The binder covered a mostly helical patch on an acyl carrier protein from Streptosporangiaceae, where aliphatic and aromatic side chains lay among a few polar and charged ones. Every structure and binding outcome described here came from computational prediction, and nothing was measured at the bench.

Target sequence: MIVRIVPVHRFYGSSLVIRQQISEQVRQLILAQRISAEIREVPESASLTYDLGLDSLQLASLIAAIKEKIADMEFTPWYVDSGRNGQDTVGGLVDYIAERVVRTPADTVADQS

Starting design, an 83-residue minibinder: PSLKEIAARLIRRFRGNPDLARFVLWAYHLFLIANADKGGLTKEDFRRFLEENERKLRRNFRDREGVVSPEQFREFLRALDAQ

Structure prediction before any mutation:
């Protein structure tokens, strides 16, 4: 019952609306990594490393930015499975975040000891 | 040399063993992600991460990508130490 995720940004609405908000913010943070001037869109099907060309440090910087601006949570479980064969898609990362943020609405702090 | 340069050198060193080269890159990414909000990550920090997580890393890699034996993992650590 205790949820330990503390979202940095307040999210409101249905789970689908919240996911869309997370998707928009993640895509903006990806663009901020300055991956290529020719990349104008970040489709959810795109692999961070294979399609968008993030190198190792840009990937880590993206994760740090997400923790700072969206939700301070652990991302190694996501990457253990997704960091292989270009399976590190934008949509998969957004799903991972949304599943954990929706369980704890931004203004609700679950009691824990 | 920087940890980024060390990782790149190790990946090049293991070009003849593609599974091991992929393992090095994947483990390096996991280390960076686990420590994304920290600065000043060192070779020793990476080495400790690898030692503490060897079996989990090798098991998870085996389920999807390929096999890295305990001997190959130790070869990786020795090469890292030599940097």
């Amino acid at each position: 019952m205790i949820v330990r995720i503390v979202p940095v940004h307040r999210f409101y609405g249905s789970s689908l609306v919240i996911r869309q908000q997370i998707s928009e913010q993640v895509r903006q943070l990806i663009l901020a990594q300055r991956i290529s001037a020719e990349i104008r869109e970040v489709p959810e099907s795109a692999s961070l490393t294979y399609d968008l060309g993030l190198d190792s440090l840009q990937l880590a910087s993206l994760i740090a930015a997400i923790k700072e601006k969206i939700a301070d949570m652990e991302f190694t479980p996501w990457y253990v499975d997704s960091g292989r064969n270009g399976q590190d898609t934008v949509g998969g990362l957004v799903d991972y975040i949304a599943e954990r943020v929706v369980r704890t609405p931004a203004d609700t702090v679950a009691d824990q000891s | 040399p920087s940890l980024k340069e060390i990782a790149a050198r190790l990946i090049r060193r293991f070009r003849g063993n593609p599974d091991l080269a992929r393992f090095v890159l994947w483990a390096y990414h996991l280390f960076l992600i686990a420590n994304a909000d920290k600065g000043g990550l060192t070779k020793e920090d990476f080495r400790r991460f690898l030692e503490e997580n060897e079996r989990k890393l090798r098991r998870n890699f085996r389920d999807r990508e390929g096999v890295v034996s305990p001997e190959q993992f130790r070869e990786f650590l020795r090469a890292l130490d030599a940097q």

The binder's second helix supplied most of the starting interface, lying across target S56, L59, I63, Y79 and V80. The loop after it reached target A64 and K67, helix 1 met target D55 and L57, and helix 3 and its following loop sat by target V80, D81 and R84. A script chose the edits, and each round was built on and compared with the template, meaning the best design up to that point.

Round 1 made A36V, at a binder loop alanine that rested against target I63 and A64. Predicted affinity decreased sharply, and the variant had no reliable placement on the target. The likely reading was that a branched side chain needed more room than the alanine methyl had.

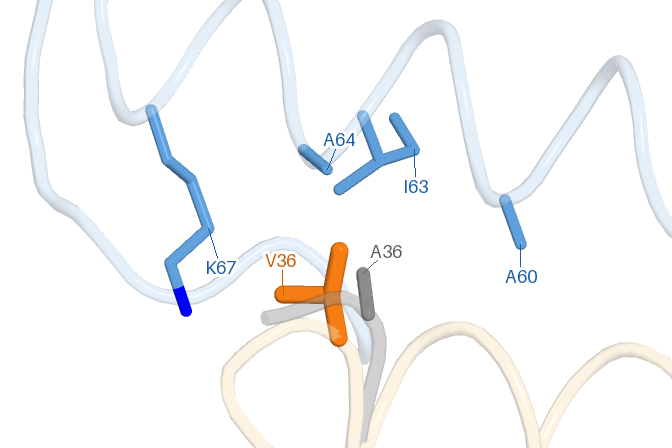
A36V overlaid on the template's pose, with the old side chain in gray, the new one in orange and target A60, I63, A64 and K67 in blue. Here and below, any dashes link polar atoms that lie close in one sampled model; the text counts only contacts that most of the models share.

Round 2 tried K4R+I33K. Binder K4, in helix 1, formed a salt bridge with target D55 and touched L57, while binder I33, in helix 2, sat among target L59, I63, F75, T76 and Y79. The pair brought a large decrease in predicted affinity and left no trustworthy complex. Burying a lysine's charge among hydrophobic groups was a plausible cause, though the two edits were not separated.

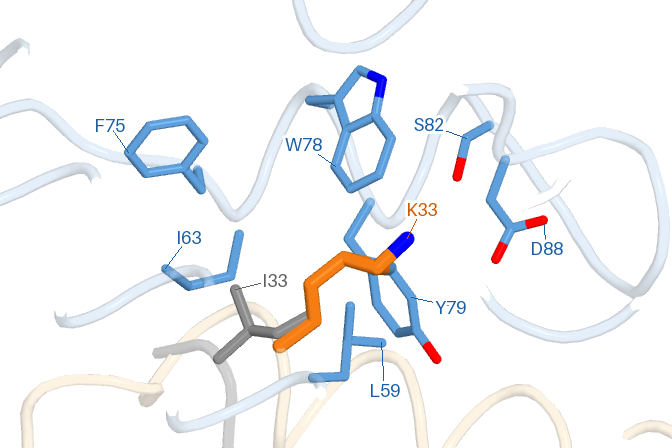
I33K with nearby target residues, including L59, I63, F75 and Y79.

In round 3, A36P replaced the alanine beside target I63 and A64. Predicted affinity fell steeply, and the binding geometry became uncertain. Proline restricts the backbone and adds a ring, so it may have bent the loop or crowded the target helix.

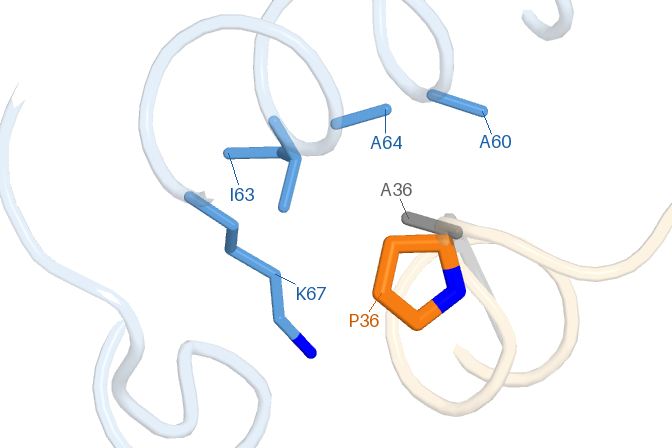
A36P superimposed on the template's pose, near target A60, I63, A64 and K67.

Round 4, E65D, shortened a binder loop glutamate that lay against target R84. Predicted affinity was essentially unchanged, and the edit was not kept. The aspartate still touched R84, now with a salt bridge, and also hydrogen-bonded to target N85. Exposed polar contacts compete with water, which might explain why they brought no clear gain.

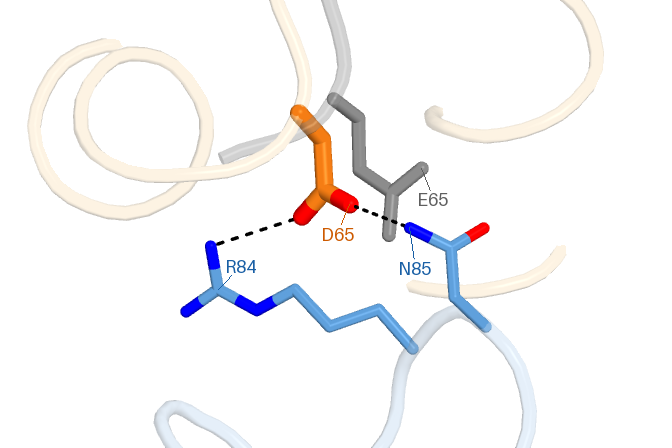
E65D beside target R84 and N85.

Round 5 introduced W26F in helix 2, where the tryptophan covered target Y79 and V80. The result was a large drop in predicted affinity, with no dependable pose to inspect. Phenylalanine kept an aromatic ring, but perhaps lacked the indole's breadth for spanning that surface.

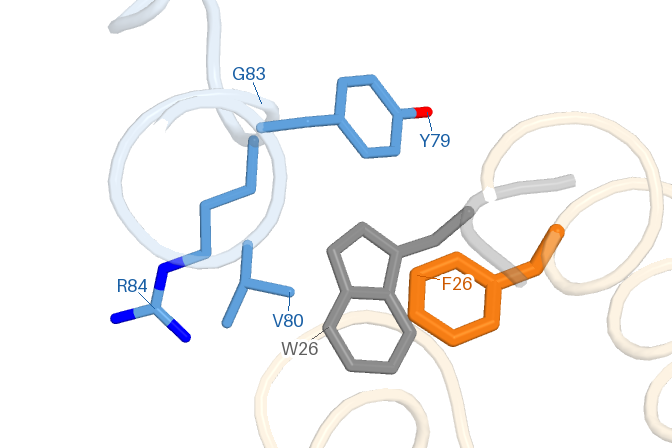
W26F with target Y79, V80, G83 and R84.

With A36G, round 6 removed the methyl group that met target I63 and A64. Predicted affinity decreased greatly, and the binder could not be positioned with confidence. Crowding could not account for this one. More likely the methyl filled a small space exactly, or alanine supported a loop shape that glycine, valine and proline did not.

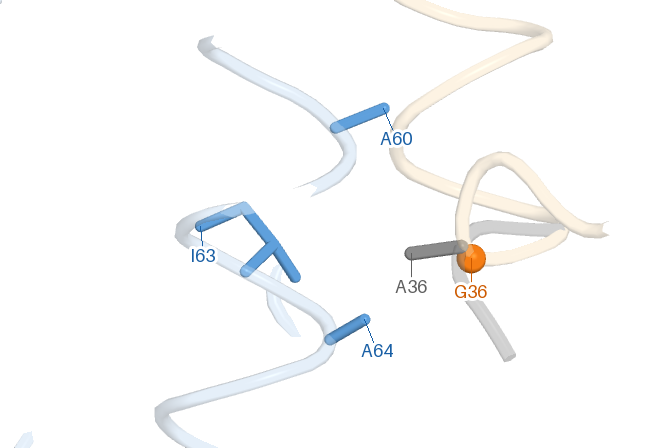
A36G laid over the template's pose, opposite target A60, I63 and A64.

Round 7 was A34S, at a helix 2 alanine that only grazed target T76. Predicted affinity dropped far below the template's, and no convincing complex emerged. So faint a contact did not explain the result, although serine's weaker preference for helices may have mattered.

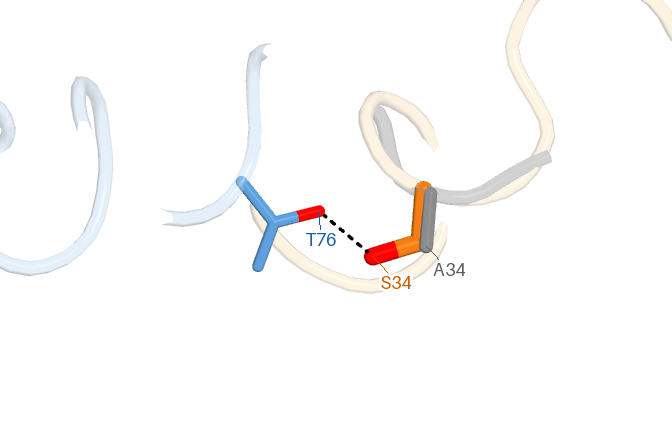
A34S next to target T76.

Round 8 made D37H, at the binder loop aspartate that paired with target K67. A steep decrease in predicted affinity followed, and the docking was unresolved. Histidine is mostly neutral at physiological pH, so losing the salt bridge was the simplest inference.

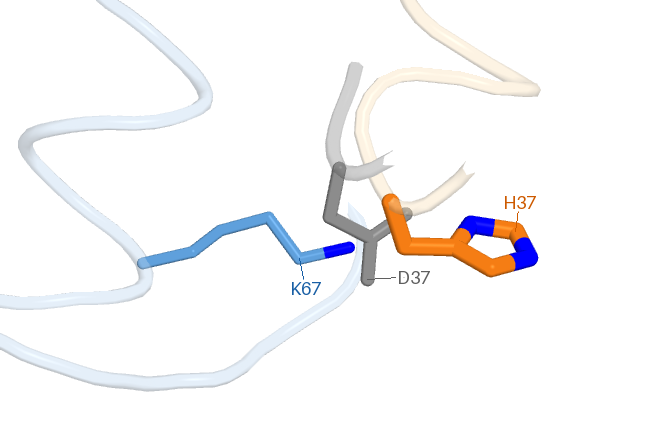
D37H placed on the template's pose, with target K67.

Round 9 combined W26Y+H29L in helix 2. Binder W26 lay on target Y79 and V80, and binder H29 both touched and hydrogen-bonded to target S56 and Y79. Predicted affinity decreased heavily, leaving no credible interface. Leucine's side chain cannot form those hydrogen bonds and tyrosine is smaller than tryptophan, so either edit or both could have been responsible.

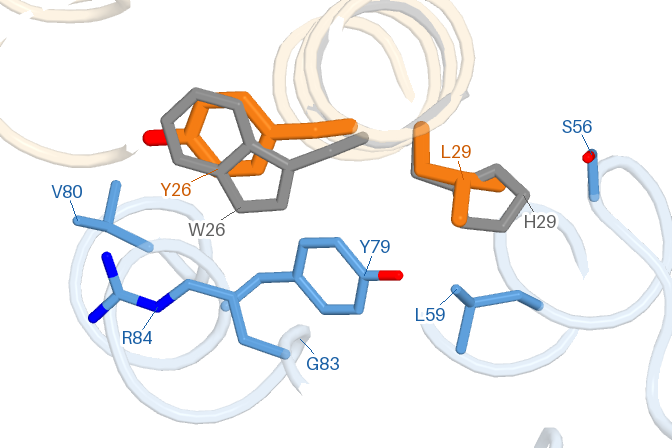
W26Y+H29L overlaid on the template's pose, with target residues including S56, L59, Y79 and V80.

In round 10, A36L put a longer side chain at the contact with target I63 and A64. The loss of predicted affinity was large, and the binder's position was again in doubt. Together with valine, proline and glycine, this suggested a close approach to the target helix that suited alanine's size and backbone preferences.

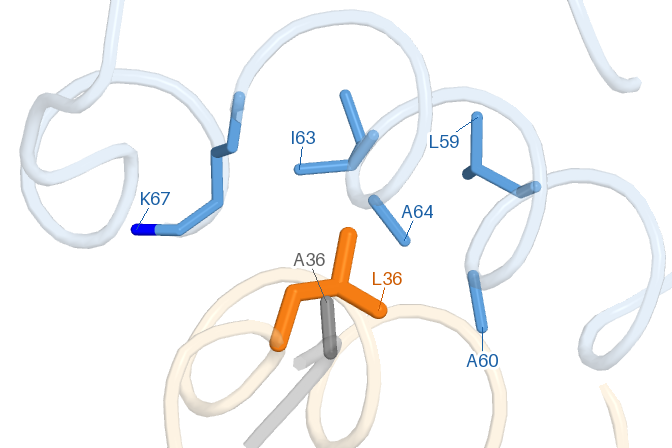
A36L among target L59, A60, I63, A64 and K67.

Round 11 tried N60F, at a helix 3 asparagine that touched target V80. Predicted affinity fell sharply, with no well-defined binding mode. A hydrophobic neighbor does not guarantee room for a ring, and phenylalanine may have been too bulky here.

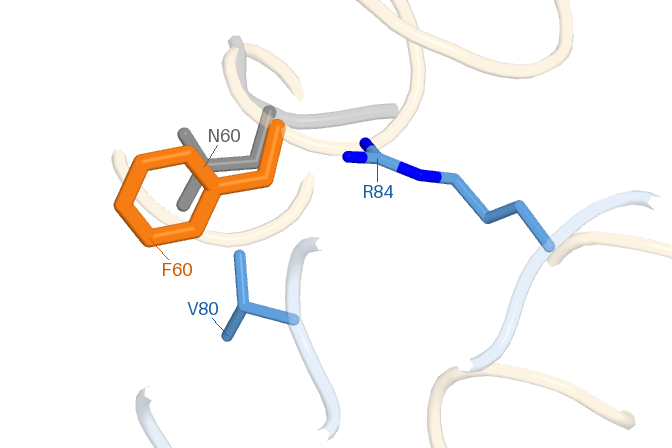
N60F superimposed on the template's pose, by target V80 and R84.

Round 12, I33G, stripped away the side chain nestled among target L59, I63, F75, T76 and Y79. This decreased predicted affinity by a wide margin and gave no reliable complex. Glycine probably left the hydrophobic center unfilled, and it may also have loosened helix 2.

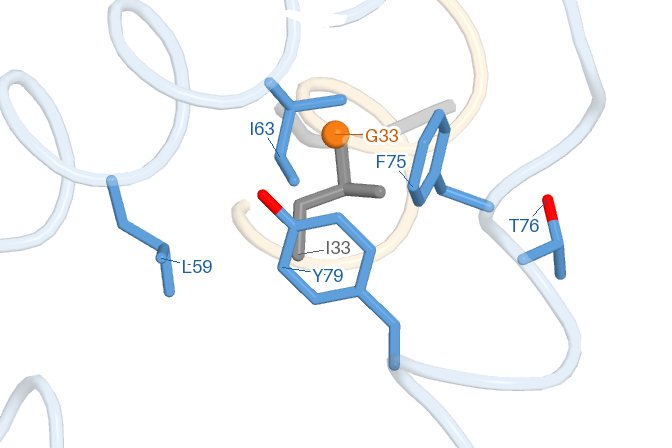
I33G facing target L59, I63, F75, T76 and Y79.

Round 13 paired L25I+I33V in helix 2. Binder L25 just brushed target S56, whereas binder I33 filled the site around target I63 and F75. Predicted affinity decreased greatly and the pose was uncertain, so the starting design remained the template. Valine may have reached less deeply, or the new beta branch at position 25 may have strained the helix. Neither edit was tested alone.

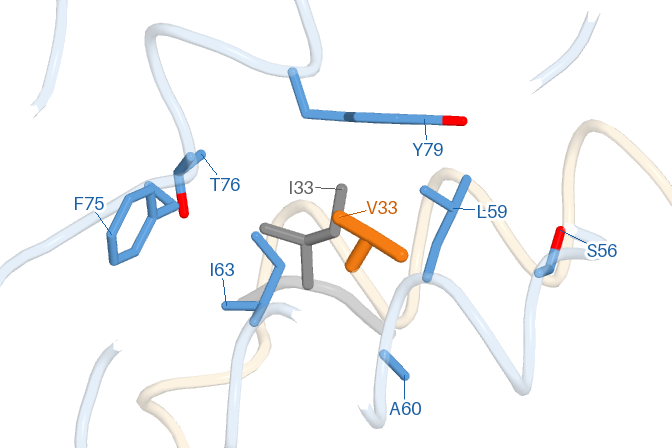
I33V with surrounding target residues, including L59, I63, F75 and Y79.

Round 14 made N60D, at the helix 3 asparagine against target V80. Predicted affinity increased, and this variant became the template. The aspartate kept the V80 contact, while binder K4 lost its packing against target L57, so the contacts at these positions did not explain the gain. Unlike phenylalanine, aspartate preserved asparagine's size, and its charge may have suited nearby target R84.

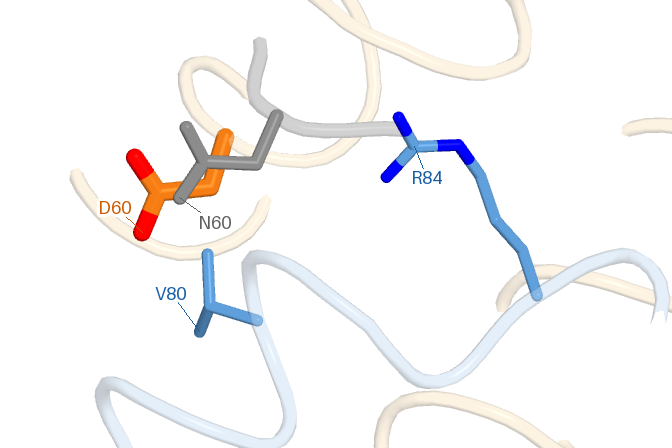
N60D alongside target V80 and R84.

Round 15 added W26I+E65T. Binder W26 covered target Y79 and V80, and in this template binder E65 lay against target R84 and formed a salt bridge with it. A large decrease in predicted affinity came with no trustworthy pose, and the pair was dropped. Losing the broad ring, the negative charge or both could have caused it.

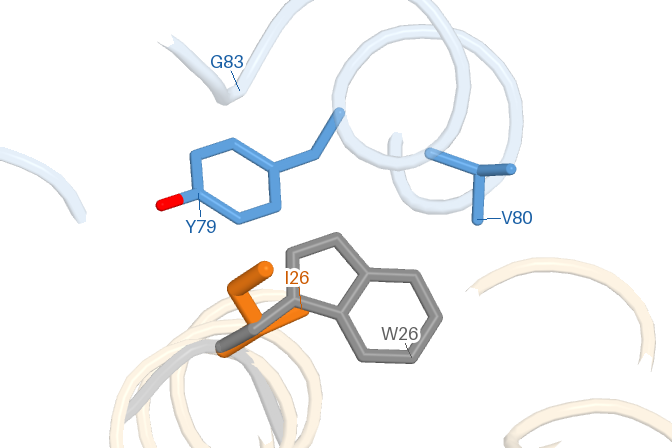
W26I laid over the template's pose, near target Y79, V80 and G83.

Round 16 tried R64G+E65D. Binder R64, in helix 3, touched target V80 and R84, hydrogen-bonded to the V80 backbone and paired with target D81, while binder E65 had its salt bridge to target R84. Predicted affinity increased, and both edits joined N60D in the template. The glycine scarcely reached R84, and the aspartate lay against it and hydrogen-bonded to target N85. Removing a positive charge near R84 may have outweighed the lost contacts. E65D alone had been neutral on the starting design, but R64G was never isolated, so the gain belonged to the pair.

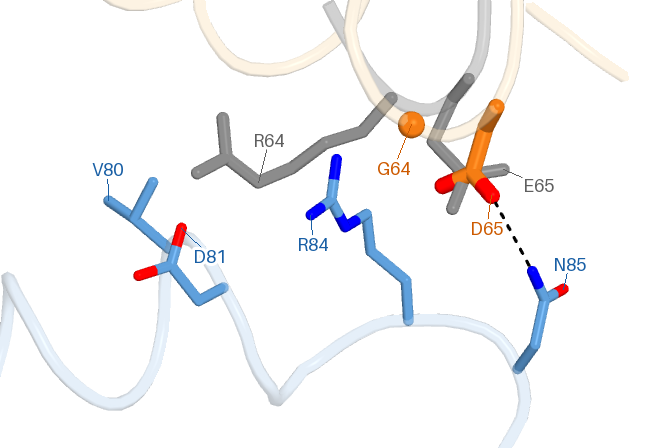
R64G+E65D with target V80, D81, R84 and N85.

Round 17 made H29T in helix 2, where the histidine hydrogen-bonded to target S56 and Y79 and touched both, along with L59. The edit increased predicted affinity and was kept. Threonine retained the S56 hydrogen bond and the packing against S56 and Y79, but gave up the Y79 hydrogen bond and the L59 contact. Binder L32 also gained a contact with target L57, hinting that a smaller polar residue let the helix settle more snugly.

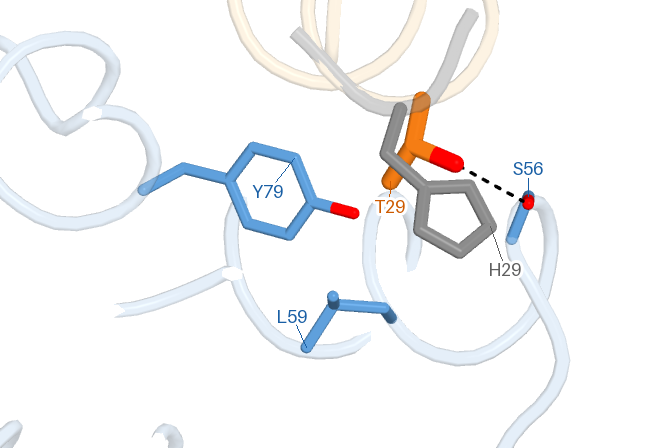
H29T beside target S56, L59 and Y79.

The best design overall was H29T+N60D+R64G+E65D, with a confidently modelled interface and far higher predicted affinity than the start.

Its sequence: PSLKEIAARLIRRFRGNPDLARFVLWAYTLFLIANADKGGLTKEDFRRFLEENERKLRRDFRDGDGVVSPEQFREFLRALDAQ

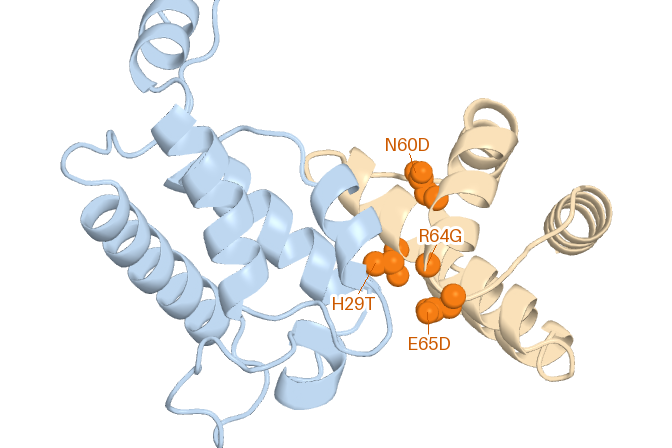
The whole final complex, with the target in pale blue, the binder in pale orange and the side chains that differ from the start as orange spheres.

For this target, the predictions favored a closely fitted hydrophobic face on the binder: isoleucine at 33 among target L59, I63, F75 and Y79, tryptophan at 26 over target Y79 and V80, and alanine at 36 against target I63 and A64. Binder Y28, L30 and L32 completed that face but were never varied. At binder position 29, a small hydrogen-bonding side chain facing target S56 was preferred.

Around that core, the predictions favored complementary charge. In the final model, binder D37 paired with target K67, binder K4 with target D55, and binder D65 with target R84 while also hydrogen-bonding to N85. Aspartate at 60 was favored too, as was glycine at 64 together with D65. They disfavored shrinking binder W26 or I33, every replacement tried for A36, serine at 34, histidine at 37 and a bulky ring at 60.